Target, a DUF2835 family protein from Oceanospirillales (possibly a single domain): MEDRSNSIIVDILISAEDYLQHYQGSVSQVSALARDGRRVRFPSRILQPFVSKEGIHGTFAIQFDEHHKFAGIEKIS

Starting antibody Fv: VH: EVQLVESGGGLVQPGGSLRLSCAASGYTKSLPDVHWVRQAPGKGLEWVGMIIPVLDFTRFNPNFKDRFTISADTSKNTAYLQMNSLRAEDTAVYYCATEEPSRPGSMYWGQGTLVTVSS VL: DIQMTQSPSSLSASVGDRVTITCKSSQSLSEDDIGLDFFAWYQQKPGKAPKLLIYWGYRLQSGVPSRFSGSGSGTDFTLTISSLQPEDFATYYCQQESIDSLTFGQGTKVEIK

The two are predicted to dock like this:
Amino acid sequence: MEDRSNSIIVDILISAEDYLQHYQGSVSQVSALARDGRRVRFPSRILQPFVSKEGIHGTFAIQFDEHHKFAGIEKIS
Amino acid sequence: EVQLVESGGGLVQPGGSLRLSCAASGYTKSLPDVHWVRQAPGKGLEWVGMIIPVLDFTRFNPNFKDRFTISADTSKNTAYLQMNSLRAEDTAVYYCATEEPSRPGSMYWGQGTLVTVSS
Amino acid sequence: DIQMTQSPSSLSASVGDRVTITCKSSQSLSEDDIGLDFFAWYQQKPGKAPKLLIYWGYRLQSGVPSRFSGSGSGTDFTLTISSLQPEDFATYYCQQESIDSLTFGQGTKVEIK
């Protein structure tokens, strides 16, 4: 059972061009405003499974385990 | 389950060319990022480069950029390493590896294919 | 470019021994708010492809025996085999992936007496 305190919900809209810029080494991180008001910087690499020709857009849950360590990311919409 | 099978290795003369293939099976979605890694006999692992097939974007270890190219055919779930102007020091086992979507920063490896560059 | 230095380069140990292998990066790997290091440990046996043991520095890959564990963050990472078994005779590599580089340590050969 996942507690809401063990995830951070972010909405992402990144064009394909902008994502490639993050991959080419000019920017390694995505800075997103979470729905709880926190600004979260995280490696762009965790979004790679969701990349399409249209870039990345959707709502994502950044998940942590019971020891508050990163456990994964899911697209929830 | 995912499987990666490299092919196209063999004996080639210095100055020659060779194209390696990395065929992926067991994916229900598009081919993920594919890396090429080589290992010379008795030596460690050396990253050659990678491709993001959905974006047709490649990145190389600077040591290989001028002689090697990487491409992919997403309709066949296959990535390719084109090696030109081969030298004896390019003799190695060449592995392809995919970066697993659920665990970025780690790789699932194929079995490797041997390239021998010798007269 | 980030260099990865493994220690030791080789070691010899008996079945049942605790074995520790370290890997140091020339730069800190993590600069994010979620504490994620793209750092992995692989086992390679002669004639075989590398096999993933540990990812993100500490997480055990499915199917890997629990005697393997990983720890560390930033620049210092450790692979531990709590009770060495005959099948653990292999070479072990660390790997990092950062923004502009993917590099491996030089390897650690583990020999069983």

The site runs from a helical region of the target around Leu20, Tyr23 and Gln48, past Arg45, to a hydrophobic patch of Phe42, Pro43, Phe64 and Phe70 bordered by Arg41, Asp65 and Lys69. The heavy chain mainly covers the first region and the light chain the second.

Numbering is sequential along each chain. Antibody residues are marked heavy or light, and all others belong to the target. Every structure and change in binding here is computed, not measured.

## Step 1: heavy 31, light 100

Heavy Leu31→Asn with light Asp100→Tyr yields a binder predicted to match the starting design, which stays the running best. Heavy 31 has no stable contact either way. Light Asp100 only grazes Gln24 and Gly25, whereas the tyrosine hydrogen-bonds to Tyr19 and lies against Arg45 and Gln48. These added contacts bring the pair no net gain.

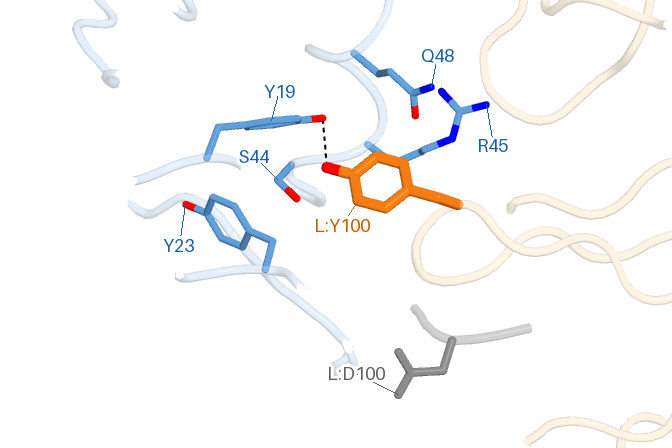
Light Asp100→Tyr near Tyr19, Arg45 and Gln48, with the old side chain gray, the new one orange and target residues blue. In every panel, a dashed line is a polar contact in that particular model; the description keeps to bonds found in a majority of the models.

## Step 2: heavy 55 and 59

The heavy Leu55→Val, heavy Arg59→Lys variant is essentially unchanged in predicted binding. The shorter valine keeps Leu20 but loses Val51, which heavy Val54 picks up. The lysine hydrogen-bonds to the backbone of Tyr23, a residue the arginine hardly reaches.

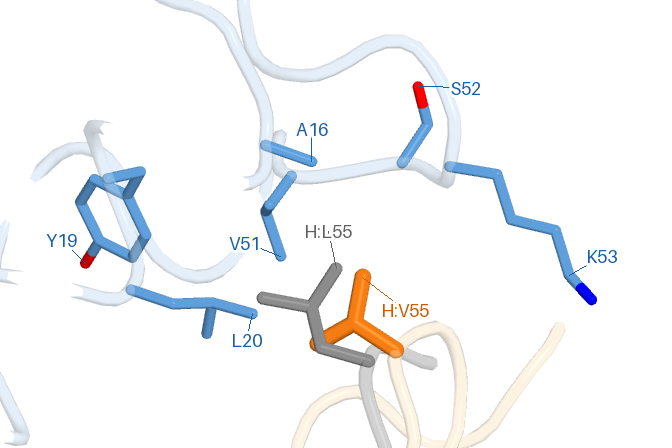
Heavy Leu55→Val near Leu20 and Val51.

## Step 3: heavy 55 and 59

Heavy Leu55→Met with heavy Arg59→Leu amounts to a neutral change in the prediction. Methionine retains Leu20 and Val51 and adds Ala16, while the new leucine rests on Tyr23. This edge of the site seems to accept several hydrophobic shapes.

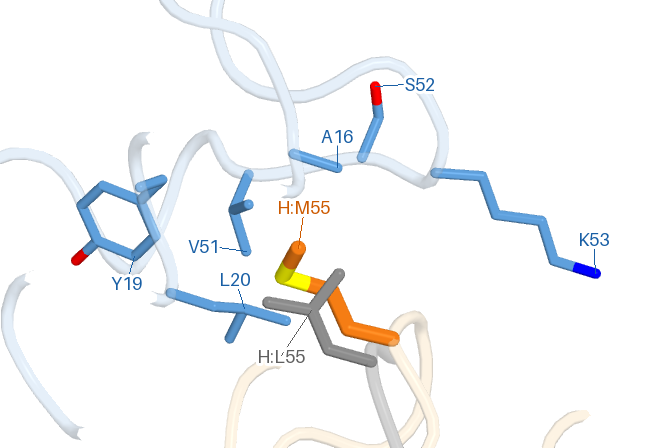
Heavy Leu55→Met near Ala16, Leu20 and Val51.

## Step 4: heavy 33, light 32

With heavy Asp33→Glu and light Asp32→Ser, the modelled interface is about as good as the running best's. Glutamate preserves the salt bridge to Arg45 and trades Gln48 for a hydrogen bond to Tyr23. Serine keeps Pro43 but loses Phe42, so the charge at light 32 appears dispensable.

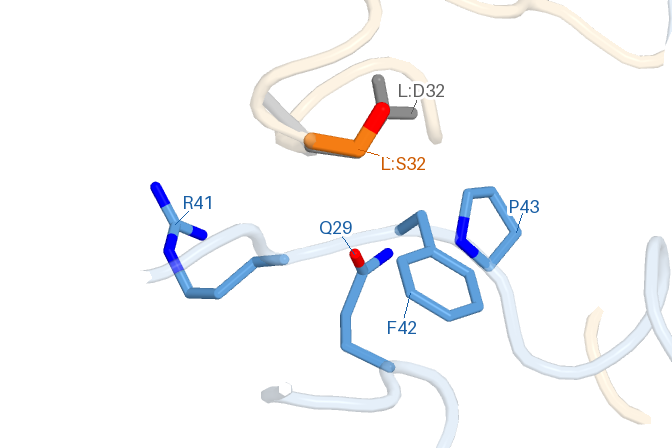
Light Asp32→Ser near Phe42 and Pro43.

## Step 5: heavy 33, light 38

For heavy Asp33→Glu with light Phe38→Ala, predicted affinity stays about level. This time the glutamate hydrogen-bonds to Tyr23 and Gln48 without bridging to Arg45. Alanine gives up the ring's packing against Pro43, Arg45 and Ile46, although light Ile34 now reaches Ile46 and may partly compensate.

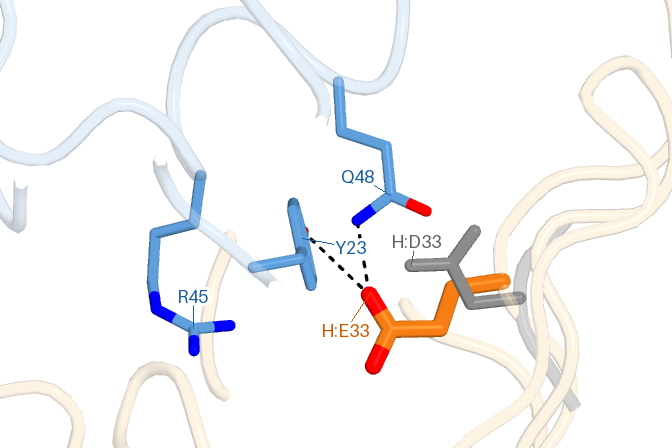
Heavy Asp33→Glu near Tyr23, Arg45 and Gln48.

## Step 6: heavy 52, light 34

Heavy Ile52→Val with light Ile34→Arg gives a looser predicted binder. Valine keeps the contact with Tyr23. Light Ile34 nestles among Phe42, Pro43, Phe64 and Phe70, but arginine retains only Phe64, and light Asp33 loses its hydrogen bonds to the Arg41 backbone. A charged group probably suits this nonpolar patch poorly.

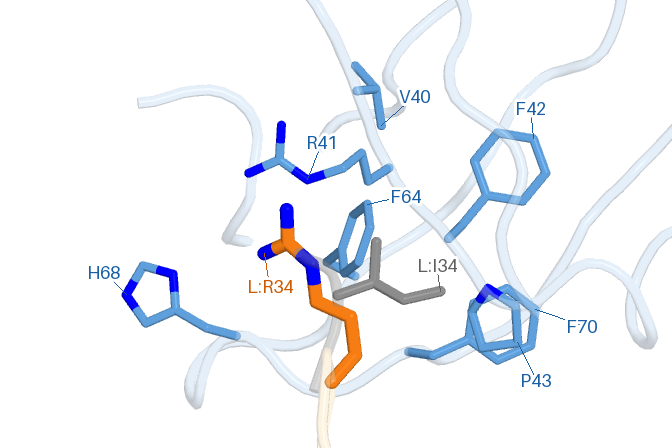
Light Ile34→Arg near Phe42, Pro43, Phe64 and Phe70.

## Step 7: heavy 52, light 100

The heavy Ile52→Leu, light Asp100→Tyr variant shows improved predicted binding and becomes the running best. Leucine extends from Tyr23 to Gln48 and Val51. Where the aspartate makes little contact, tyrosine packs against His22, Tyr23 and Arg45 and hydrogen-bonds to Ser44 and the Arg45 backbone.

Both plausibly fill spare room. The same tyrosine, with another partner and other contacts, gives no net gain in step 1, so the credit belongs to the pair.

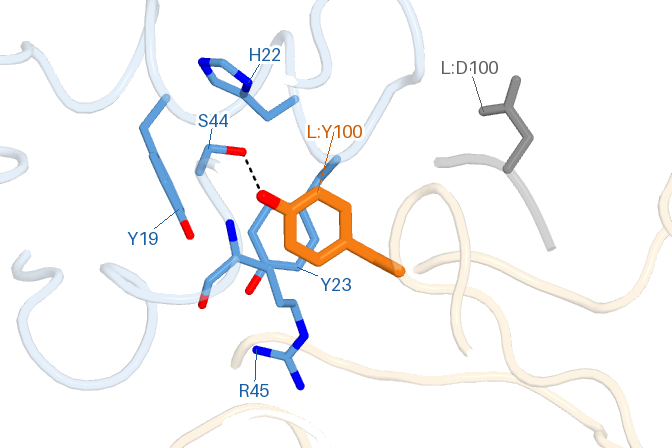
Light Asp100→Tyr near His22, Tyr23, Ser44 and Arg45.

## Step 8: light 34 and 59

Light Ile34→Thr with light Arg59→His is a predicted setback. The smaller, more polar threonine packs only against Phe42, though its backbone bonds to Phe70. Light Arg59 forms a salt bridge with Asp65 and a hydrogen bond to the Phe70 backbone, while histidine manages just a hydrogen bond to Asp65. Either loss could matter.

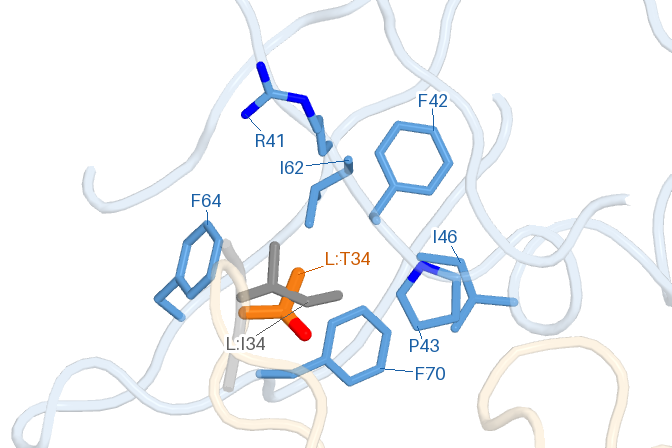
Light Ile34→Thr near Phe42, Phe64 and Phe70.

## Step 9: heavy 55, light 36

With heavy Leu55→Ile and light Leu36→Trp, the modelled interface is far worse than the running best's. Isoleucine loses Val51, as valine does harmlessly in step 2. Tryptophan spreads from the leucine's contact with Phe70 onto Phe42, Pro43, Ile46 and Phe64. However, light Glu31, Asp32 and Asp33 lose contacts with Gln29, Pro43 and Arg41 respectively, suggesting that the bulky ring displaces its own loop.

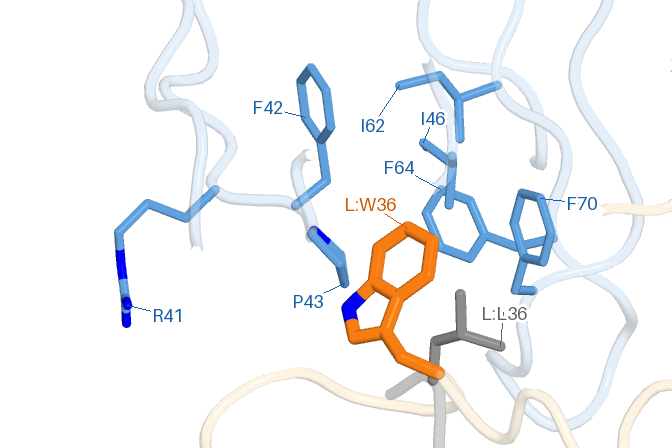
Light Leu36→Trp near Phe42, Ile46, Phe64 and Phe70.

## Step 10: light 33 and 34

For light Asp33→Arg with light Ile34→Val, predicted affinity falls. Arginine replaces a salt bridge to Arg41 with a like charge, leaving only the backbone-to-backbone hydrogen bond. Valine holds Phe42 and Phe70 but misses Pro43 and Phe64. Charge repulsion and thinner packing may both contribute.

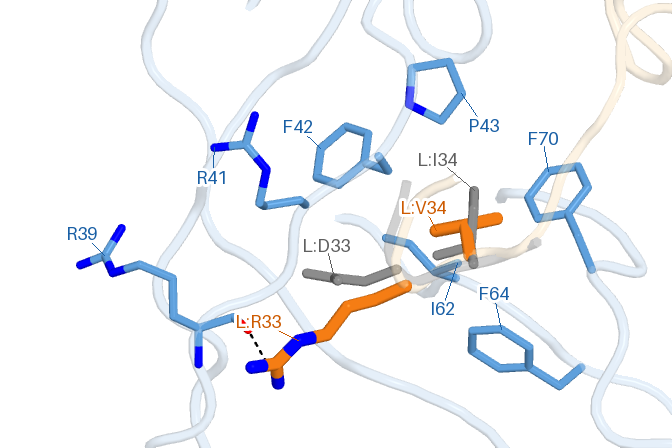
Light Asp33→Arg and Ile34→Val near Arg41, Phe42 and Phe70.

## Step 11: heavy 33, light 31

Heavy Asp33→Leu with light Glu31→Phe produces a tighter predicted binder, and both join the running best. Leucine surrenders the salt bridge to Arg45 and makes little contact, but heavy Glu99 and light Glu97 still pair with that arginine.

Light Glu31 offers only a backbone hydrogen bond to Gln29, whereas phenylalanine covers Val27, Gln29, Phe42 and Pro43. Light Ile34 also reaches Ile62, and light Gly35 bonds to the Phe70 backbone. Wider hydrophobic coverage is a likely explanation, though neither substitution is tested alone.

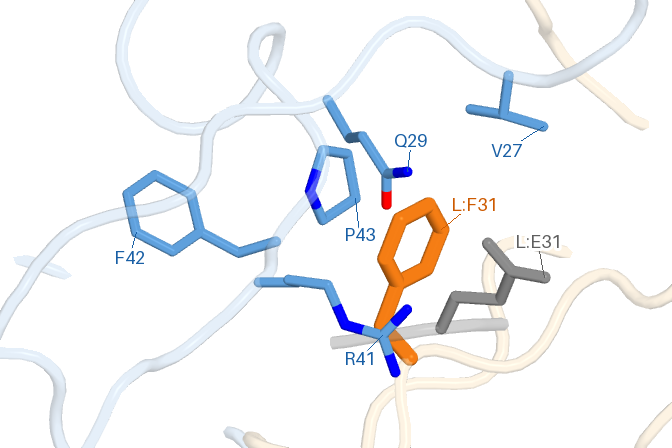
Light Glu31→Phe near Val27, Gln29, Phe42 and Pro43.

## Step 12: heavy 57, light 59

The heavy Phe57→Tyr, light Arg59→Lys variant is impaired in predicted binding. Tyrosine keeps Leu20 and adds Tyr23 and Gln24. Lysine, despite its charge, holds neither Asp65 nor Phe70, and light Phe31 slips off Phe42 and Pro43. Arginine's longer reach and multiple hydrogen-bond donors may be needed here.

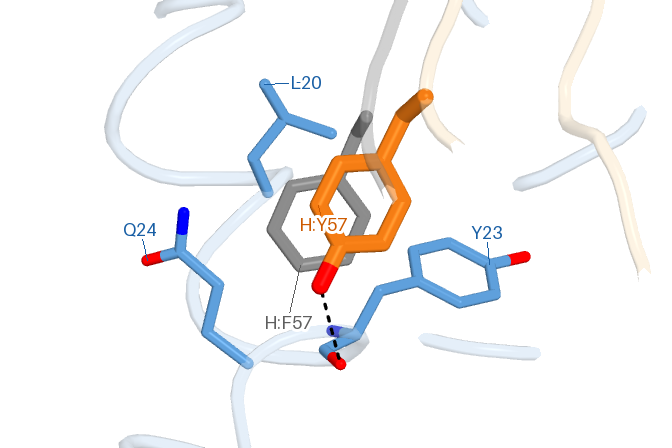
Heavy Phe57→Tyr near Leu20, Tyr23 and Gln24.

## Step 13: light 58 and 98

Light Tyr58→Asp with light Ser98→Ala comes out as a neutral change in the prediction, so the running best stands. Aspartate exchanges a hydrogen bond to Asp65 and packing against Lys69 for a salt bridge to Lys69, apparently an even trade. Alanine loosens the serine's contact with Val27.

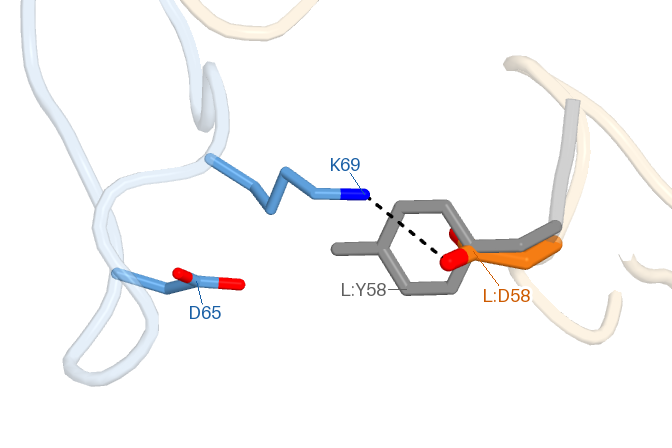
Light Tyr58→Asp near Asp65 and Lys69.

## Step 14: light 33 and 35

With light Asp33→Ser and light Gly35→Ser, the modelled interface is weaker than the running best's. Light Ser33 still bonds to the Arg41 backbone but cannot form the salt bridge. Light Ser35 touches Lys69 and loses glycine's backbone bond to Phe70, perhaps because a side chain restricts the loop's shape.

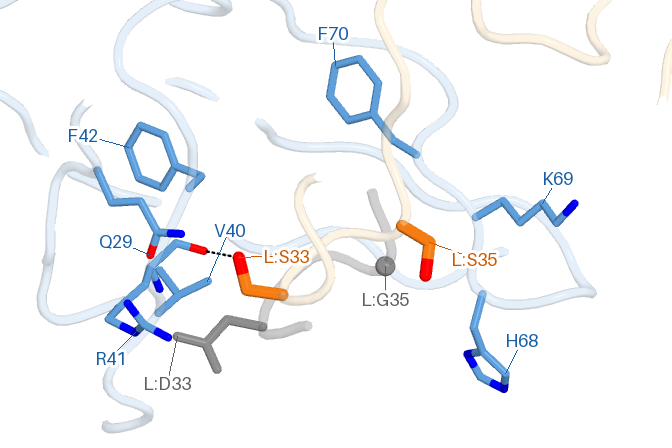
Light Asp33→Ser and Gly35→Ser near Arg41, Lys69 and Phe70.

## Step 15: light 34 and 59

For light Ile34→Thr with light Arg59→Lys, predicted affinity drops. Threonine preserves most of isoleucine's contacts this time, swapping Ile62 for Pro43. Lysine again finds no lasting partner, and light Phe31 loses Val27, Gln29 and Phe42, so the cost may lie beyond light 34 itself.

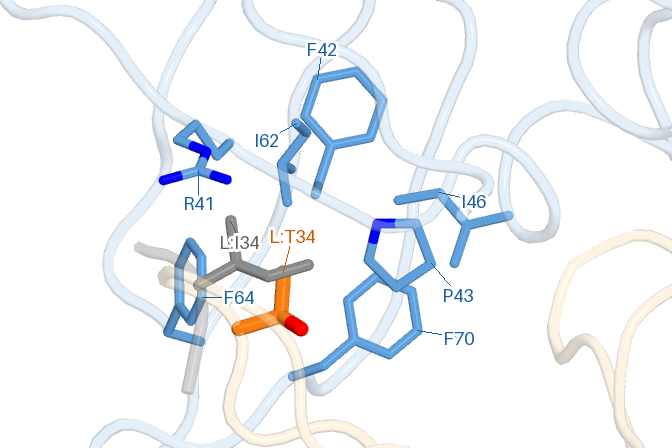
Light Ile34→Thr near Phe42, Ile62, Phe64 and Phe70.

## Step 16: light 31 and 59

Light Phe31→Leu with light Arg59→Gly yields a binder expected to hold the target more loosely. Leucine has only a backbone hydrogen bond to Gln29 in place of the ring's broad packing, and glycine abandons Asp65 and Phe70. Their separate costs are unknown.

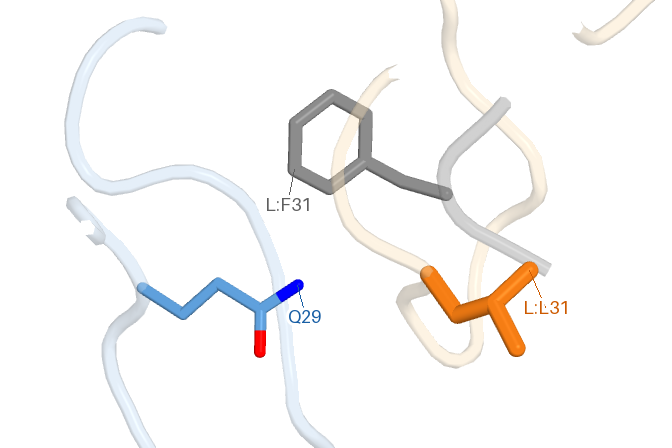
Light Phe31→Leu near Gln29.

## What the target wants

The overall best is the step 11 design, carrying heavy Asp33→Leu and Ile52→Leu with light Glu31→Phe and Asp100→Tyr. Its predicted binding is far better than the starting design's, with moderate confidence in the modelled interface.

Final sequence: VH: EVQLVESGGGLVQPGGSLRLSCAASGYTKSLPLVHWVRQAPGKGLEWVGMILPVLDFTRFNPNFKDRFTISADTSKNTAYLQMNSLRAEDTAVYYCATEEPSRPGSMYWGQGTLVTVSS VL: DIQMTQSPSSLSASVGDRVTITCKSSQSLSFDDIGLDFFAWYQQKPGKAPKLLIYWGYRLQSGVPSRFSGSGSGTDFTLTISSLQPEDFATYYCQQESIYSLTFGQGTKVEIK

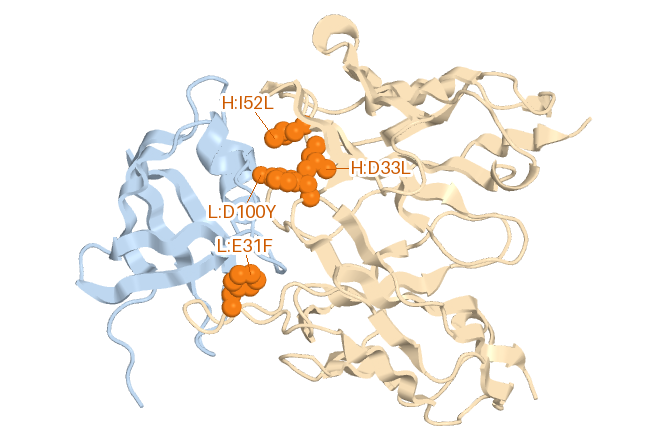
The final complex, with the target pale blue, the binder pale orange and side chains that differ from the start as orange spheres.

Substitutions come in pairs throughout, so preferences at single positions are inferences. The predictions favor hydrophobic coverage around Phe42, with an aromatic ring at light 31, isoleucine at light 34, glycine at light 35 and a modest side chain such as leucine at light 36. They favor complementary charges on either side: light Asp33 for Arg41 and light Arg59 for Asp65. Every variant replacing light Asp33, Ile34 or Arg59 is predicted to bind worse.

Near Arg45, the favored arrangement combines heavy Leu52 and light Tyr100 with the acids heavy Glu99 and light Glu97, and a third acid at heavy 33 seems unnecessary. Heavy 55 and 59 and light 32, 38, 58 and 98 tolerate some change. The predictions argue against positive charge at light 33 or 34, and against bulk at light 36 that gains contacts at its neighbors' expense.